# Shaping a minibinder against YjcQ, side chain by side chain

The target is the YjcQ protein: MAKDDYFVLAYRILRYLYECFKAGEQAELEMFGPDALGINNGYWINLLESLVVEGYITGISFRSAVGRIHEAKVYGAKITQKGIEFLEDNSKMKKAAQFLRSVKETVPGL

The starting binder has 69 residues: HPKSKKEIMRENAREKAEQLFEEAQALGLDFDEALDWFLENFANKSKYSAKTTYMIFSFFLDLLDEAAQ

In silico complex, binder last:
């Protein structure tokens, strides 16, 4: 899996929001924005929208207007119980990690 | 310019992540074991702020990904 893989990025966002959840601290956009994740703005918006639609996070609304690209308004990003369950059942992240491990086992010197 | 509090926090997080990665390697942990070890033995018990704990985690993941290549 690449660093910009959907599930890797989703895991990183949810992990940060869960740390904020545990600490009772407000999540800061600079910690999970497009620059922090190293991805373009369009992918970032799609990623956030997917997480909201799946019920993993709240506190973000999306706007599309005729002749304009999607816009995300982050007013208080928070992880949900469903998002926490995704983190604790990290099966997709473990599958990604197992794939990377398999590649390493077949490549000498890794 | 003097380093900002944010820059100092980021540098400290990187140094801590490198230290933890060296510990995981010394224990002979593979990728999955090192990730589980970090979450259970550092992140869940961290006395750092949420931002710092996450930065440490993010840098630790980068090191794991590099080692897995």

The site on the target is mostly helical. It offers positive charges such as R12 and R15, negative ones at E19, E25, E28 and E30, and nonpolar surface from residues including V8, Y11, Y16, M31 and A97.

Every structure and binding effect here is computed rather than measured. Each design is compared with its parent, the best design up to that point. The first parent is the starting binder, which cannot be placed on the target with confidence.

## 1. T53E

Q: Relative to the parent, would T53E in the binder's helix 3 be expected to raise or lower binding?

A: Lower it, most likely. A small, neutral threonine becomes a longer, negatively charged glutamate. Neither version has a reliable pose, so there are no contacts to explain the drop. T53 stays.

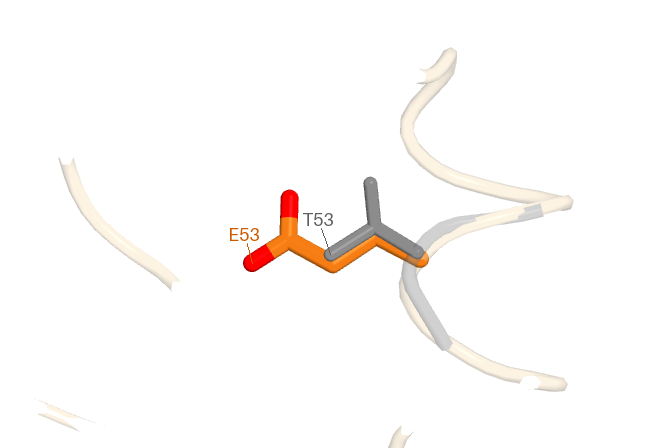
T53E with the old binder laid onto the new pose, old side chain gray and new orange; target residues, blue in the close-ups, are too distant to appear here. These views use one predicted model apiece and draw its polar contacts as dashes; the text follows the consensus of the predictions, so the two can differ.

## 2. D65A

Q: What is the expected binding outcome of D65A, late in helix 3?

A: Probably unchanged binding. The aspartate had no dependable placement, and the alanine only grazes the target's L100 and V103. Trading the charge for a methyl group seems to offer little, and the parent stands.

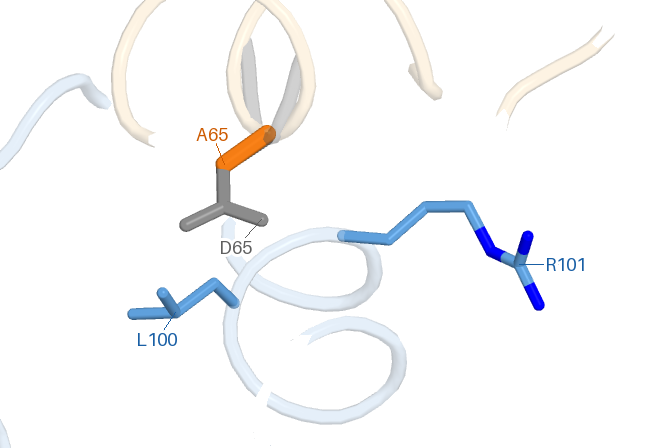
D65A near the target's L100 and R101, with the old binder laid onto the new pose.

## 3. Y54I

Q: Compare the Y54I design with the parent: which is predicted to bind more tightly?

A: The parent. This change swaps an aromatic ring in helix 3 for a smaller, branched side chain. The ring may provide useful surface, but neither binder docks convincingly enough to show it. Y54 is kept.

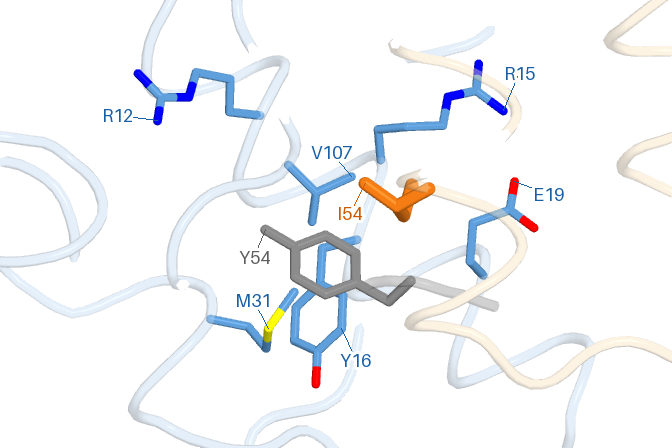
Y54I with the target's R12, R15, Y16, E19 and M31.

## 4. N44E

Q: True or false: N44E in helix 2 would cost the binder some of its binding.

A: True, binding is predicted to fall. A neutral amide gives way to a longer, acidic side chain. With the pose uncertain before and after, the cause remains open, and the change is dropped.

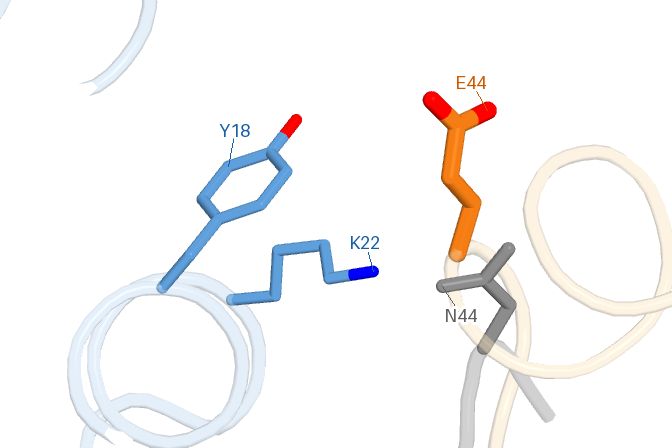
N44E with the target's Y18 and K22.

## 5. Q69Y

Q: Would Q69Y, at the binder's C-terminal tip, be expected to raise or lower binding?

A: Neither; it would likely leave binding unchanged. Tyrosine adds an aromatic ring just beyond helix 3, but the binder still has no well-defined position on the target. Q69 remains.

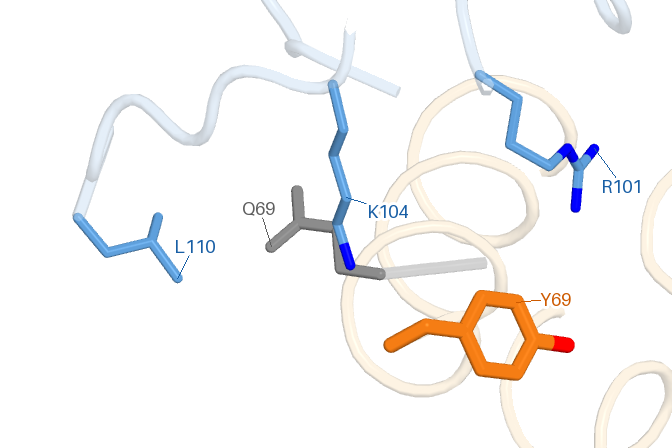
Q69Y with the target's R101, K104 and L110.

## 6. K51H and S58D

Q: What is the expected outcome of making K51H and S58D together in helix 3?

A: Probably diminished binding. The pair makes the helix more negative, removing a lysine and adding an aspartate. No trustworthy pose is available for either binder, and neither change can be blamed alone. Both are discarded.

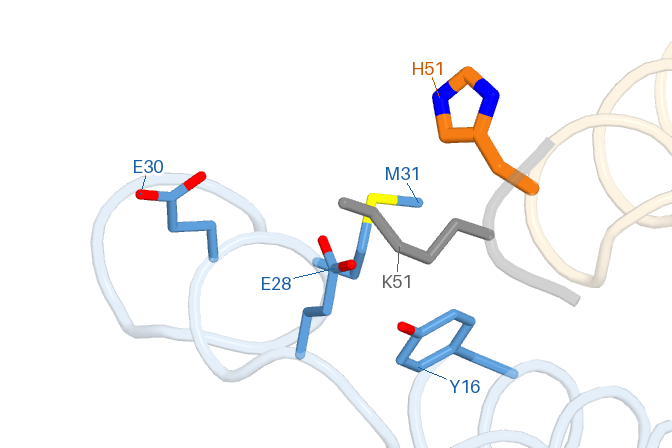
K51H with the target's Y16, E28, E30 and M31.

## 7. A68W

Q: Which is predicted to bind more tightly, the parent or a design with A68W at the end of helix 3?

A: The A68W design. Where the alanine version had no settled pose, the tryptophan lies against the target's R101 and forms a backbone hydrogen bond with it. A broad indole ring is a good partner for arginine's long side chain, which may account for the gain. This design becomes the parent.

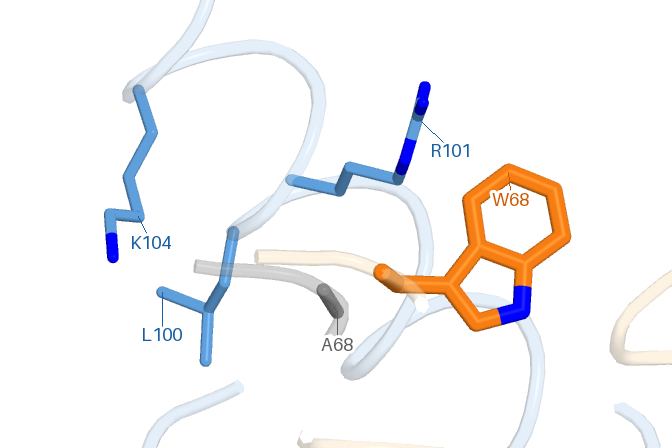
A68W with the target's L100, R101 and K104.

## 8. L39D

Q: True or false: L39D in helix 2 would weaken binding.

A: False; it is predicted to gain binding. The leucine only brushed the target's Y11, R15 and N90, whereas the aspartate forms a salt bridge with R15. A matched charge appears more useful here than a loosely placed hydrophobic group.

Elsewhere, the binder's N44 gains a hydrogen bond to the target's K22, while its K51 and W68 stop packing against the target's E28 and R101, respectively. L39D is carried forward with A68W.

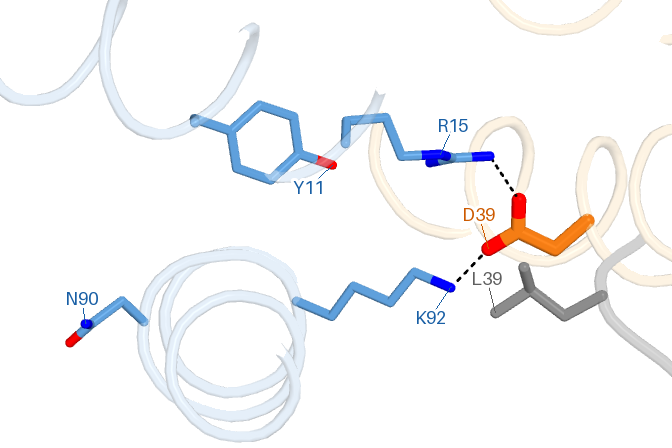
L39D with the target's Y11, R15, N90 and K92.

## 9. D30Y

Q: Would D30Y, in the loop before helix 2, be expected to raise or lower binding?

A: Neither, most likely. The aspartate has no lasting contact with the target, and although the pose shifts, the tyrosine hardly reaches the target's R101. So light a touch probably adds little, and D30 stays.

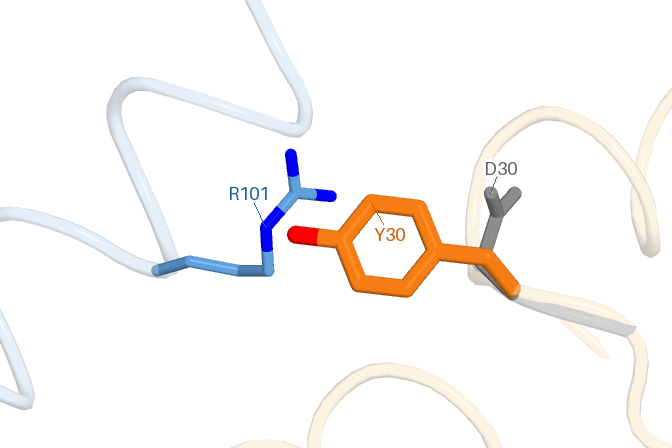
D30Y near the target's R101, with the old binder laid onto the new pose.

## 10. D39Y

Q: What is the expected binding outcome of D39Y in helix 2?

A: Probably diminished binding. Tyrosine rests against the target's R15, but the salt bridge is gone and the binder shifts. Aspartate now ranks above both leucine and tyrosine here, suggesting that charge matters more than bulk beside this arginine. D39 is retained.

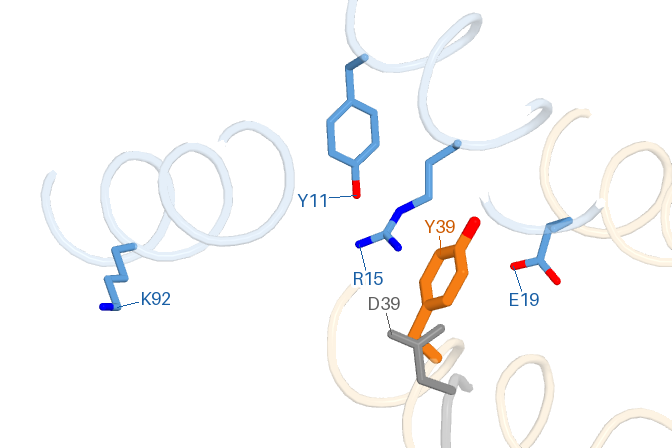
D39Y with the target's Y11, R15, E19 and K92.

## 11. S49E

Q: Compare the parent with S49E, in the loop before helix 3: which is predicted to bind more tightly?

A: Neither; they look equivalent. Serine and glutamate both just skim the target's E25. The pose moves and the binder's K51 loses its salt bridge to the target's E30, at no evident overall cost. The change is not adopted.

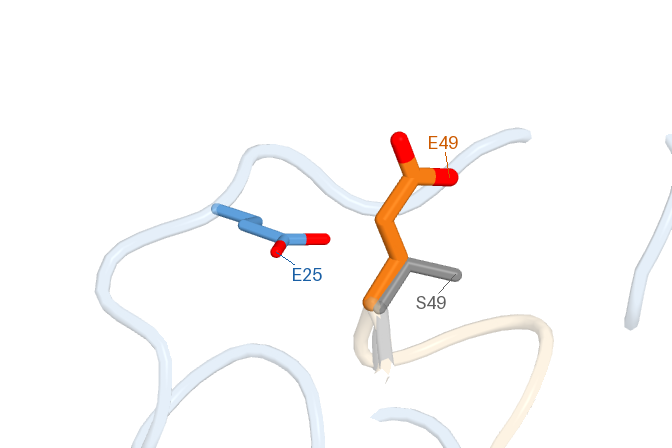
S49E with the target's E25.

## 12. Y54F

Q: True or false: Y54F in helix 3 would cost some binding.

A: False; binding is expected to hold. Phenylalanine sits against the same target residues as tyrosine, R12, R15, Y16 and M31, so the hydroxyl looks dispensable. Given the earlier drop with isoleucine, the ring is probably what counts.

A shift in pose also brings the binder's L61 against the target's L100 and puts its D39 near the like charges of the target's E19 and E88. These effects may offset each other. The parent keeps Y54.

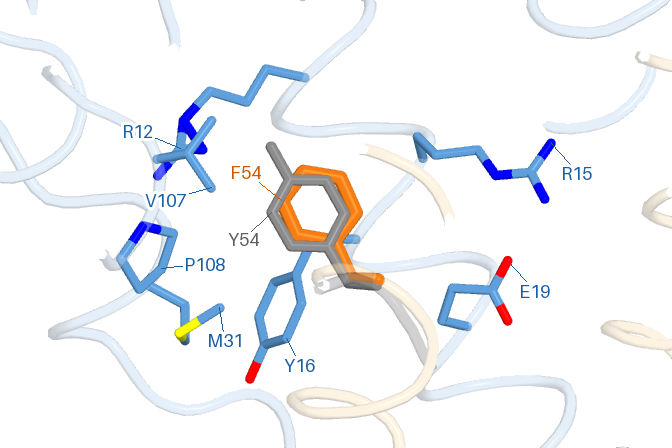
Y54F with the target's R12, R15, Y16, E19 and M31, the old binder laid onto the new pose.

## 13. D30W and Y54D

Q: Would D30W in the loop, together with Y54D in helix 3, be expected to raise or lower binding?

A: Lower it, most likely, and by a lot. The binder no longer finds a reliable pose. In the parent, D30 has no stable partner, while Y54 nestles among the target's R12, R15, Y16 and M31. Replacing that ring with a small, charged group is the likelier cause, though the paired changes prevent a firm verdict. Neither is kept.

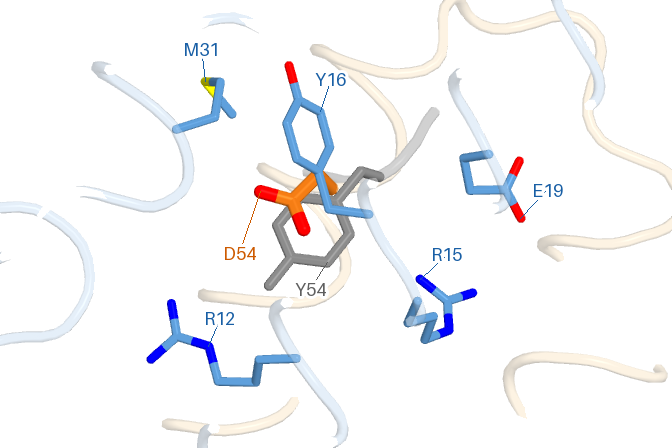
Y54D with the target's R12, R15, Y16, E19 and M31.

## 14. D36Y and K51F

Q: What is the expected outcome of combining D36Y in helix 2 with K51F in helix 3?

A: Probably much weaker binding. The parent's K51 forms salt bridges with the target's E28 and E30 and leans on its M31, while the binder's D36 makes no consistent contact. With both changed, the pose becomes uncertain. Phenylalanine cannot pair with the glutamates, which plausibly explains the loss, although D36Y may contribute. The parent stands.

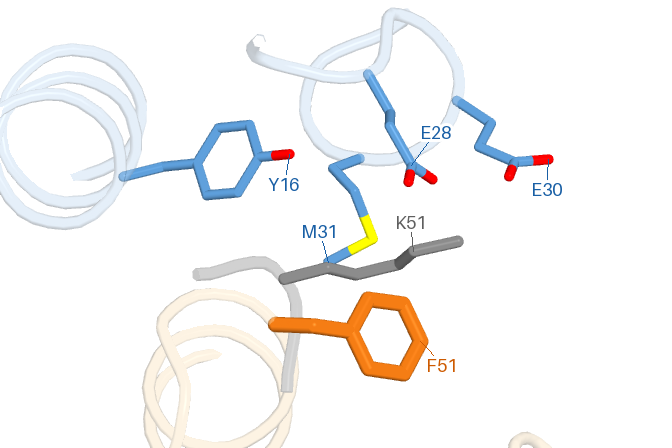
K51F with the target's Y16, E28, E30 and M31.

## 15. D65M

Q: Compare D65M in helix 3 with the parent: which is predicted to bind more tightly?

A: The D65M design, by a wide margin. Aspartate made no sustained contact, but methionine reaches the target's A2, K3 and V8. As the pose adjusts, the binder's L61 settles against the target's R12, and its N44 loses the hydrogen bond to the target's K22.

Alanine here made little difference in an earlier parent, so the benefit probably comes from a long, flexible, nonpolar side chain more than from removing the charge. This is the new parent.

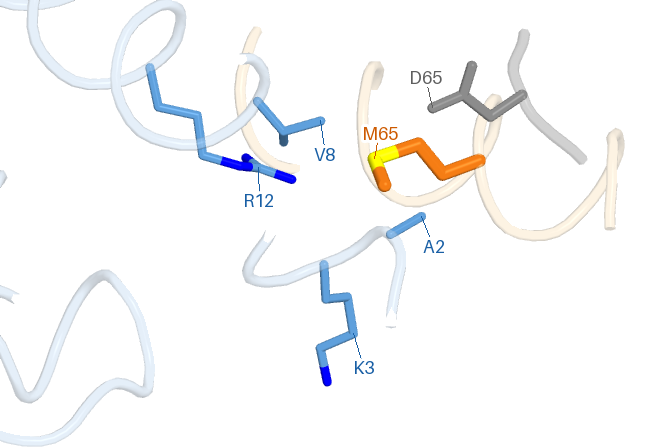
D65M with the target's A2, K3, V8 and R12.

## 16. A50Q

Q: True or false: A50Q, at the start of helix 3, would cost the binder some of its binding.

A: True, and the predicted loss is large. Alanine fits against the target's E19 and C20 and makes a backbone hydrogen bond with its E25. Glutamine touches all of them but loses that bond, and new packing between the binder's K51 and the target's E28 does not compensate. A small side chain may be what lets the backbone approach closely. A50 stays.

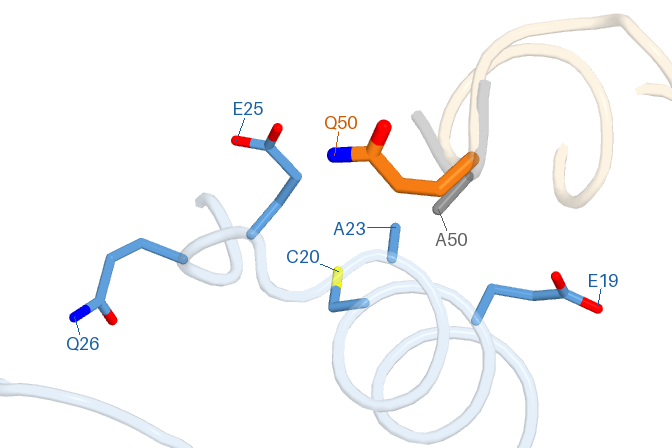
A50Q with the target's E19, C20, A23, E25 and Q26.

## 17. I56V and W68S

Q: Would I56V and W68S, both in helix 3, be expected to raise or lower binding?

A: Raise it, most likely. Both side chains shrink, but neither position holds a steady contact before or after, so the contacts do not explain the gain and neither change can take sole credit. The binder's W68 had already lost its packing against the target's R101 when L39D came in. Both changes pass into the parent.

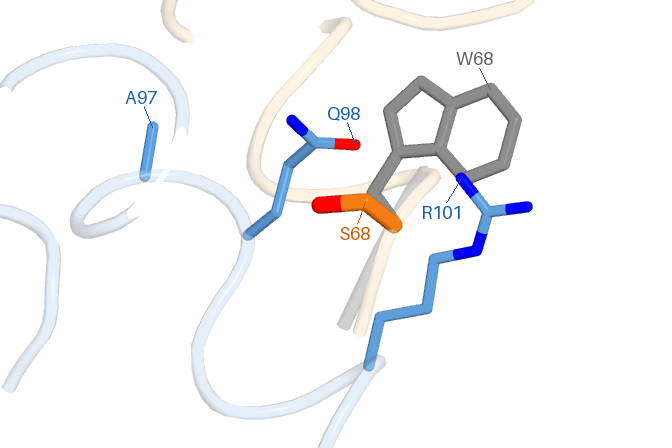
W68S with the target's A97, Q98 and R101, the old binder laid onto the new pose.

## 18. M65I

Q: What is the expected binding outcome of M65I in helix 3?

A: Probably diminished binding. In this parent, methionine spans the target's A2, K3, V8 and A97, while isoleucine keeps only A97. Both are hydrophobic, so the shorter, branched side chain probably lacks the reach. M65 is kept.

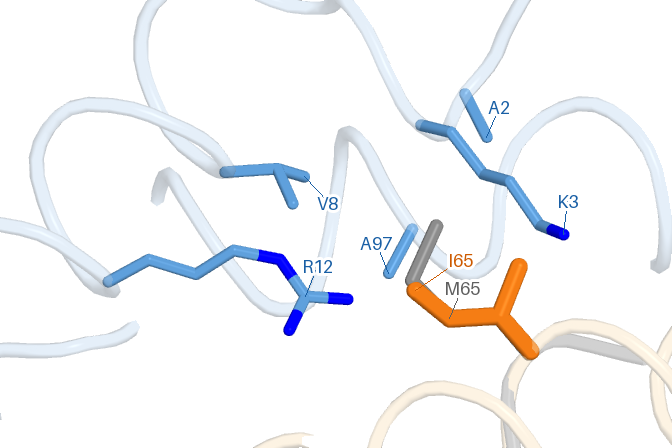
M65I with the target's A2, K3, V8, R12 and A97.

## 19. F57M and M65I

Q: Which is predicted to bind more tightly, the parent or a design with F57M and M65I in helix 3?

A: The parent. Methionine at 57 meets the target's Y11 and R15, as phenylalanine did, but isoleucine at 65 again holds only the target's A97. The binder's L61 gains contact with the target's Y11, and its L35 parts from the target's K94. M65I alone was already unfavorable, so the effect of F57M is unclear. Neither is carried forward.

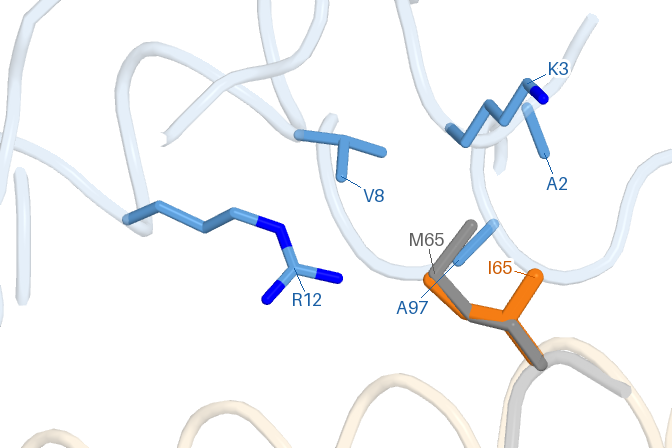
M65I in the paired design, with the target's A2, K3, V8, R12 and A97.

## What YjcQ wants from a binder

The best overall is design 17: HPKSKKEIMRENAREKAEQLFEEAQALGLDFDEALDWFDENFANKSKYSAKTTYMVFSFFLDLLMEASQ

It differs from the start by L39D, I56V, D65M and A68S. It is predicted to bind far better, and its interface is modelled with confidence.

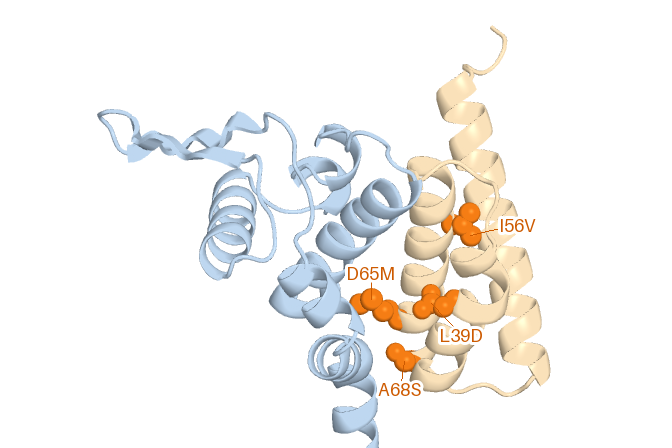
The final complex, with the target pale blue, the binder pale orange and the side chains that differ from the start as orange spheres.

The predictions favor an interface carried mainly by the binder's helix 3. They prefer a small residue at 50, an aromatic ring at 54, either tyrosine or phenylalanine, and a long, flexible, nonpolar side chain at 65. Between these last two positions, the binder's F57 covers the target's Y11 and R15, and its L61 meets the target's R12. From helix 2, the binder's F31, D32 and L35 engage the target's patch of K94, A97 and Q98, though these binder positions were never varied.

Around that packing, the models favor complementary charge. The clearest case is aspartate at 39, facing the target's R15. The binder's K51 also pairs with the target's E28 and E30, its K6 with E30, and its D62 with R12, which takes hydrogen bonds from the binder's S58 as well. None of those binder residues was changed on its own.

The predictions argue against enlarging A50 to glutamine, removing the ring at 54, giving up the charge at 39 or shortening M65, and, less directly, against replacing K51. Glutamate at 44 or 53 fares poorly in the starting binder, and larger side chains at the peripheral positions 30, 49 and 69 bring no expected benefit.